# Fitting an antibody to the helices of PheB

How does an antibody grip a surface where small and greasy residues lie among acidic side chains and exposed backbone? That is the problem at this largely helical site on PheB, an ACT domain-containing protein from Bacillota. All structures and binding outcomes here are computed predictions, not measurements.

Target: MKEPTFFLVDKKVLPKVYSKVVEAKQYIMNAEAASTSEAARMAGISRSVFYKYKDSVYPYQPEATNRILTVQAVLYDRPGVLMSLVSEFYGAGANILTINQNIPVSGKAMVSISARINNMMGTIDELLALLRNVDGVCSIDNITDQ

Starting antibody Fv: VH: EVQLQQSGAELVKPGASVKLSCTASGFTITRNYMHWVKQRPEQGLEWIGRILLQLGLTKYDPKFQGKATITADTSSNTAYLQLSSLTSEDTAVYYCARGPYLYYWGQGTTLTVSS VL: DIVLTQSQKFMSTSVGDRVSVTCKASQNIKKALAWYQQKPGQSPKALIYSASNRASGVPDRFTGSGSGTDFTLTISNVQSEDLAEYFCQQISSSQSTFGGGTKLEIK

H: and L: mark the antibody's heavy and light chains, each numbered sequentially; unprefixed residues belong to the target. Each mutant is compared with its parent, the best design so far.

## The heavy chain around Y90

Does H:N32->L + H:L55->P make the antibody stick better?

No, predicted binding is far worse, and the parent stays. In the parent, H:N32 grazes the Y90 to G93 stretch and H:L55 rests against Y90. The mutant cannot be placed reliably, and neither replacement can be blamed alone.

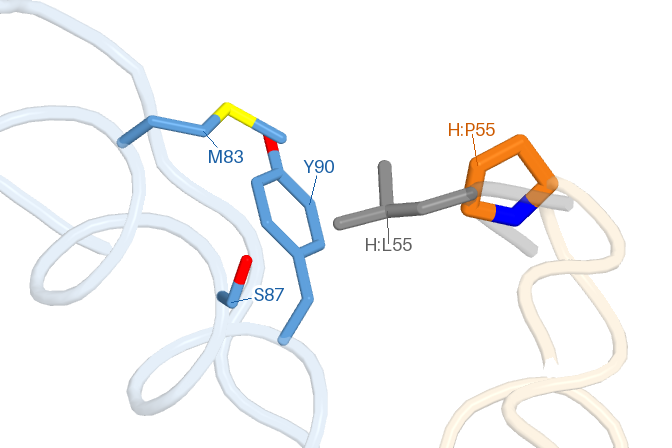
H:L55->P is overlaid on the parent's pose near M83, S87 and Y90, with the old side chain gray, the new one orange and target residues blue. These views use one predicted model apiece and draw its polar contacts as dashes; the description keeps to bonds found in a majority of the models.

Does H:L55->V + H:Y101->M + L:N53->S make a better or a worse binder?

A far worse one, by prediction, so it is dropped. The parent's H:L55 meets Y90, H:Y101 lies against E126 and L130, and L:N53 skims A129. Disturbed heavy-chain packing is a plausible cause, but there is no dependable mutant structure to confirm it.

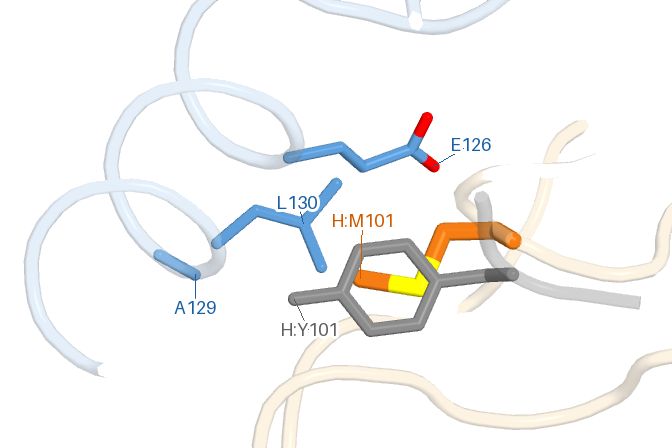
H:Y101->M is shown beside E126, A129 and L130.

Could H:L52->D boost affinity?

No, it likely reduces it sharply, and leucine stays. H:L52, in CDR-H2, covers Y90 and G91, whereas the mutant finds no convincing pose. Aspartate probably fails because burying a charge against an aromatic ring and a glycine is costly.

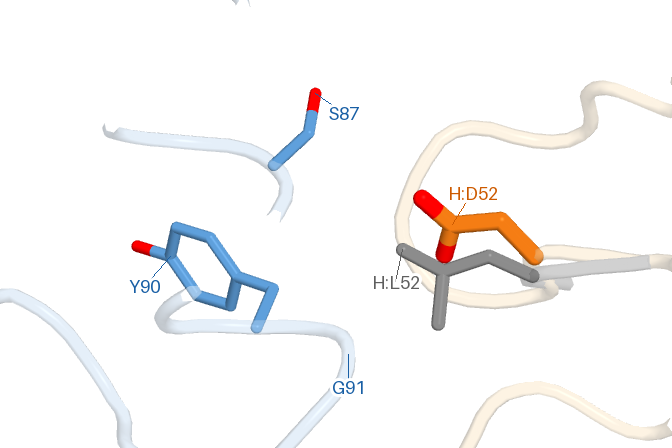
H:L52->D is overlaid on the parent's pose near S87, Y90 and G91.

## The helix bearing E126 and L130

What's the verdict on L:Y49->N + L:S50->M + L:N53->S?

Favourable: predicted binding improves, and all three replacements carry forward. In CDR-L2, L:M50 trades serine's hydrogen bond to N133 for packing along D125, E126 and A129. Framework residue L:Y49 lies against E126 and A129, while its replacement only brushes E126, and L:S53 loses even asparagine's faint touch on A129.

Elsewhere, H:Y101 gains a hydrogen bond to the E126 backbone, H:Y103 reaches M121 and L:I29 bonds to N133, while L:K30 and L:K31 lose hydrogen bonds. Flexible methionine may suit the helix surface, though its contribution is not isolated.

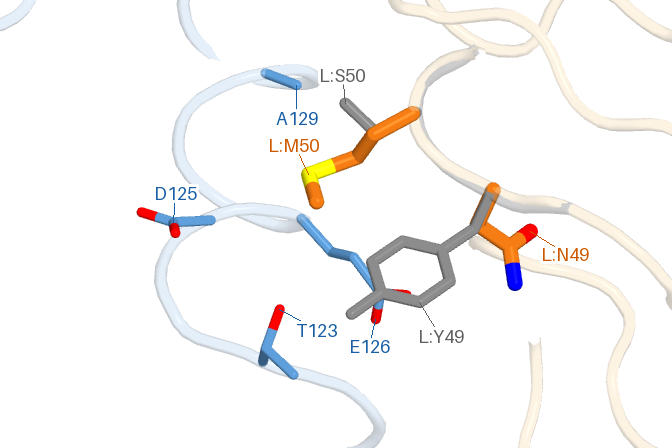
L:S50->M + L:Y49->N is shown near T123, D125, E126 and A129, with the parent overlaid on the new pose.

What would you expect H:P100->F to do to binding?

Probably weaken it greatly, so proline remains. This CDR-H3 residue nestles against A92 and L130, and the mutant has no trustworthy placement. Phenylalanine may be too bulky, and the loop may also need proline's stiffness.

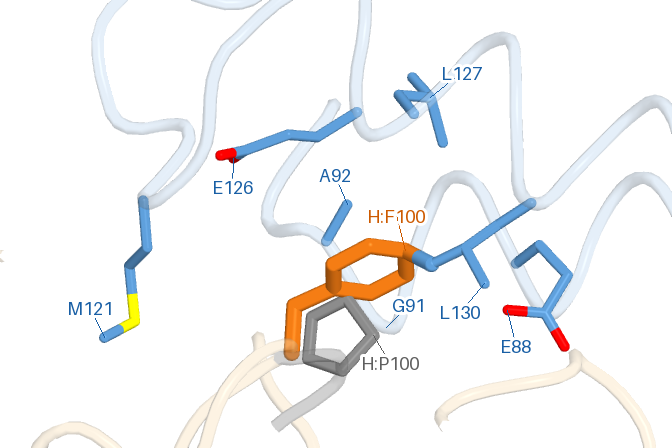
H:P100->F is shown among G91, A92, M121, L127 and L130.

## CDR-H1 and the backbone from Y90 to G93

Imagine a mutant differing from the parent only by H:N32->G. How would its affinity compare?

Its predicted affinity is far higher, and it becomes the parent. Asparagine hydrogen-bonds to the backbone of G91 and A92; glycine instead bonds backbone to backbone with Y90. Neighbouring H:R31 gains a salt bridge to E32, although some contacts go, including the bond from H:Y33 to S87. Removing the side chain plausibly lets the loop settle closer.

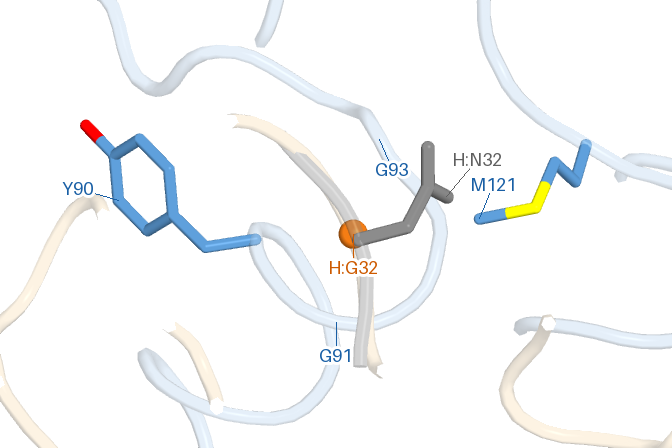
H:N32->G is shown near Y90, G91, G93 and M121, with the parent overlaid on the new pose.

Does H:R31->S + H:G32->A + L:I29->V tighten the grip?

No, modelled binding is much weaker, and none is kept. H:S31 still bonds to the G93 backbone but lacks the salt bridge to E32, and H:A32 loses the backbone bond to Y90. L:V29, like isoleucine, only grazes N133, so the heavy-chain changes look the likelier causes.

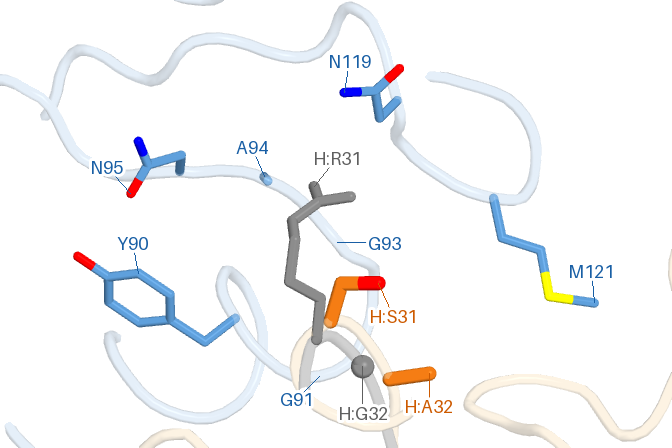
H:R31->S + H:G32->A is shown near Y90, G91, G93, N95 and M121.

Is the binder better or worse with H:G32->S + H:P100->S?

Worse in the prediction, so the parent stands. H:S32 loses the backbone bond to Y90, and H:S100 exchanges packing against A92 and L130 for a hydrogen bond to the A92 backbone. The new polar contact apparently cannot repay the combined losses.

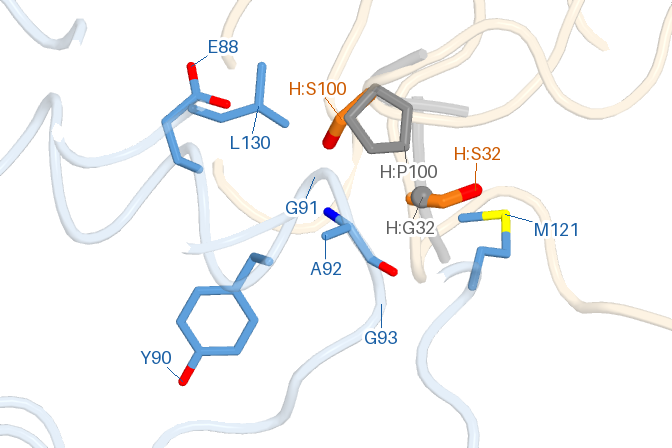
H:G32->S + H:P100->S is shown near Y90, G91, A92, M121 and L130.

## The nonpolar patches and their rim

Could H:Y101->D strengthen binding?

No, it likely weakens it severely, and tyrosine stays. H:Y101 covers E126 and L130 and bonds to the E126 backbone, while the mutant yields no reliable complex. Aspartate removes the ring and would presumably bring a negative charge close to E126.

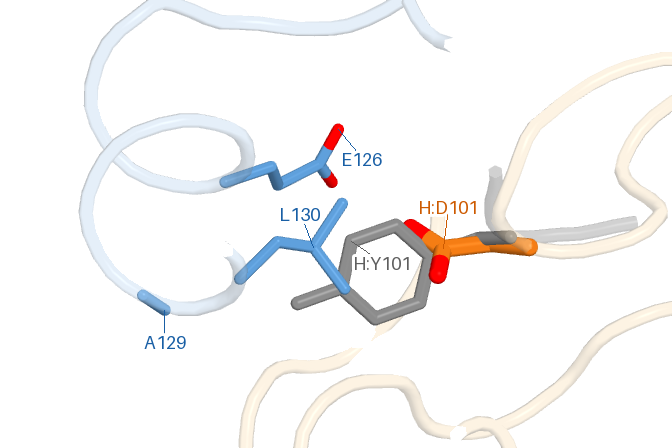
H:Y101->D is shown beside E126, A129 and L130.

How does H:L52->V fare?

Unfavourably: predicted binding is far weaker, and it is discarded. Leucine spans Y90 and G91, but valine holds only Y90. The H:R31 salt bridge and H:Y101's bond to the E126 backbone also vanish. Taken with the aspartate result, this suggests that the position needs reach as well as nonpolar character.

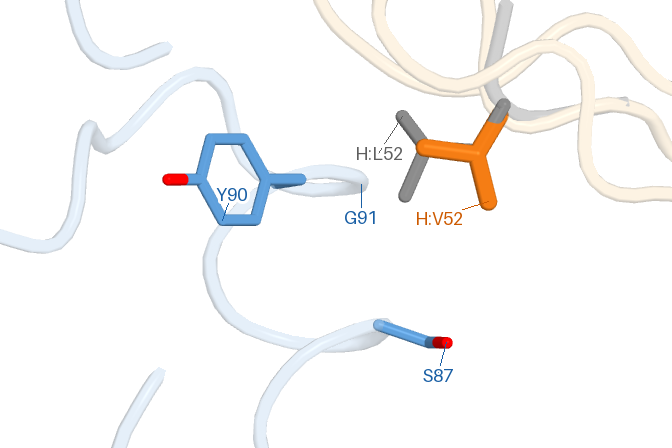
H:L52->V is shown near S87, Y90 and G91, with the parent overlaid on the new pose.

What should H:T28->Y + L:S53->R do to binding, if anything?

Probably weaken it, so neither is retained. H:T28 skims Y27, E32 and M42, and tyrosine merely brushes E23. L:S53 hydrogen-bonds to E126 in this parent, whereas arginine finds no steady partner despite its complementary charge. H:Y103 also slips off M121 and G122, which may add to the cost.

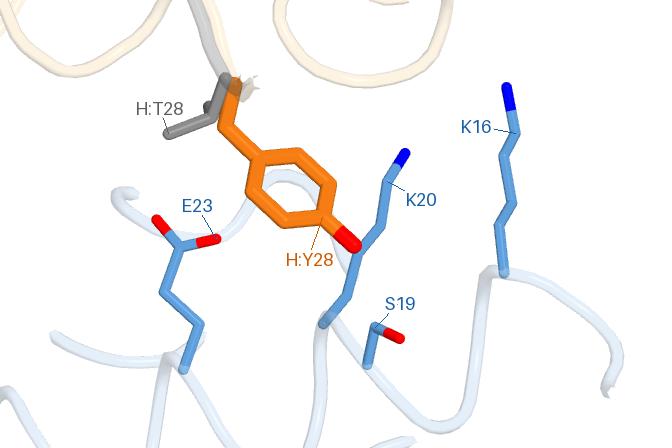
H:T28->Y is shown near K16, S19, K20 and E23, with the parent overlaid on the new pose.

## CDR-L3 and CDR-H3 around L130

Suppose the parent acquires L:I91->F + L:S93->T. How would affinity compare?

It is predicted to be higher, and this mutant becomes the parent. L:F91 keeps isoleucine's contact with L130 but loses its backbone bond to N133. L:T93 gives up serine's contact with V134 and only skims E88 and D135. Meanwhile H:Y33 regains its bond to S87, and H:P100 reaches M121. The ring may cover L130 better, but the local contacts do not clearly explain the gain.

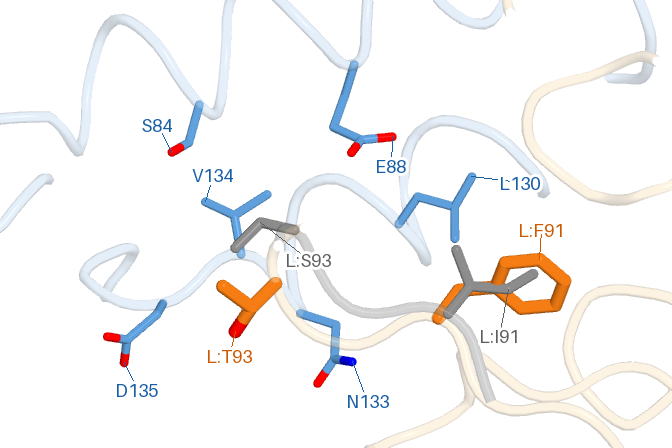
L:I91->F + L:S93->T is shown near E88, L130, N133, V134 and D135.

Does H:Y101->F help the antibody hold on?

No, computed binding is worse, and tyrosine remains. Phenylalanine still lies against E126 and L130, but the hydrogen bond to the E126 backbone disappears, as does H:Y33's bond to S87. The tyrosine hydroxyl therefore seems to add something the ring alone cannot.

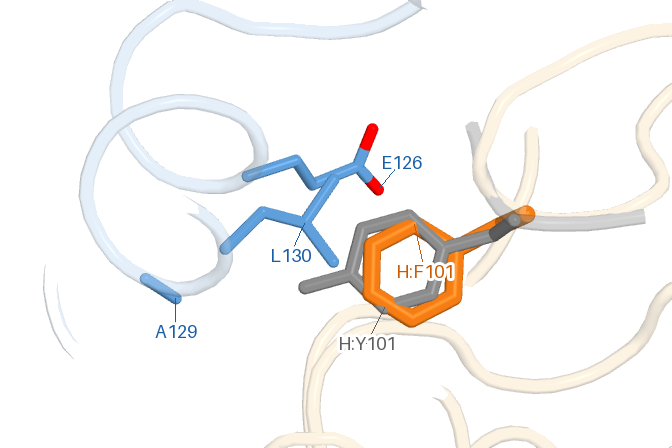
H:Y101->F is shown beside E126, A129 and L130.

Does L:T93->Y give a better or a worse binder?

Neither; predicted binding stays comparable, and threonine is kept. Where threonine makes only glancing contact, tyrosine rests on D135 and bonds backbone to backbone with N133. These added contacts bring no evident benefit.

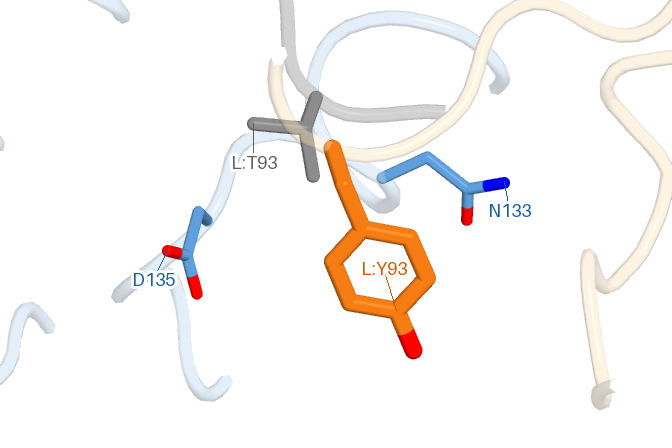
L:T93->Y is shown near N133 and D135, with the parent overlaid on the new pose.

## The whole interface

The best design carries H:N32->G + L:Y49->N + L:S50->M + L:N53->S + L:I91->F + L:S93->T and is predicted to bind far better than the start, through a confidently modelled interface.

Final design: VH: EVQLQQSGAELVKPGASVKLSCTASGFTITRGYMHWVKQRPEQGLEWIGRILLQLGLTKYDPKFQGKATITADTSSNTAYLQLSSLTSEDTAVYYCARGPYLYYWGQGTTLTVSS VL: DIVLTQSQKFMSTSVGDRVSVTCKASQNIKKALAWYQQKPGQSPKALINMASSRASGVPDRFTGSGSGTDFTLTISNVQSEDLAEYFCQQFSTSQSTFGGGTKLEIK

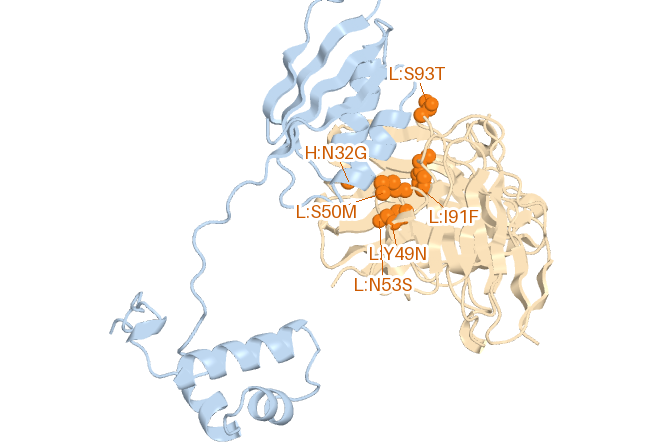
The final complex shows the target in pale blue and the antibody in pale orange, with side chains that differ from the start as orange spheres.

Around Y90 and G91, the predictions favour a close fit: glycine at H:32 for backbone pairing and leucine at H:52 for nonpolar reach. H:Y33, H:L55 and a salt bridge from H:R50 to E88 also engage this helix. Across A92, M121, E126 and L130, they favour compact proline at H:100 and both ring and hydroxyl at H:101, flanked by H:Y103. On the light chain they favour nonpolar L:M50 with small polar neighbours, and aromatic L:F91 with L:T93, each supported only as a group; L:93 also tolerates tyrosine.

The predictions argue against aspartate at H:52 or H:101, shortening H:52, bulk at H:100 and probably any side chain at H:32.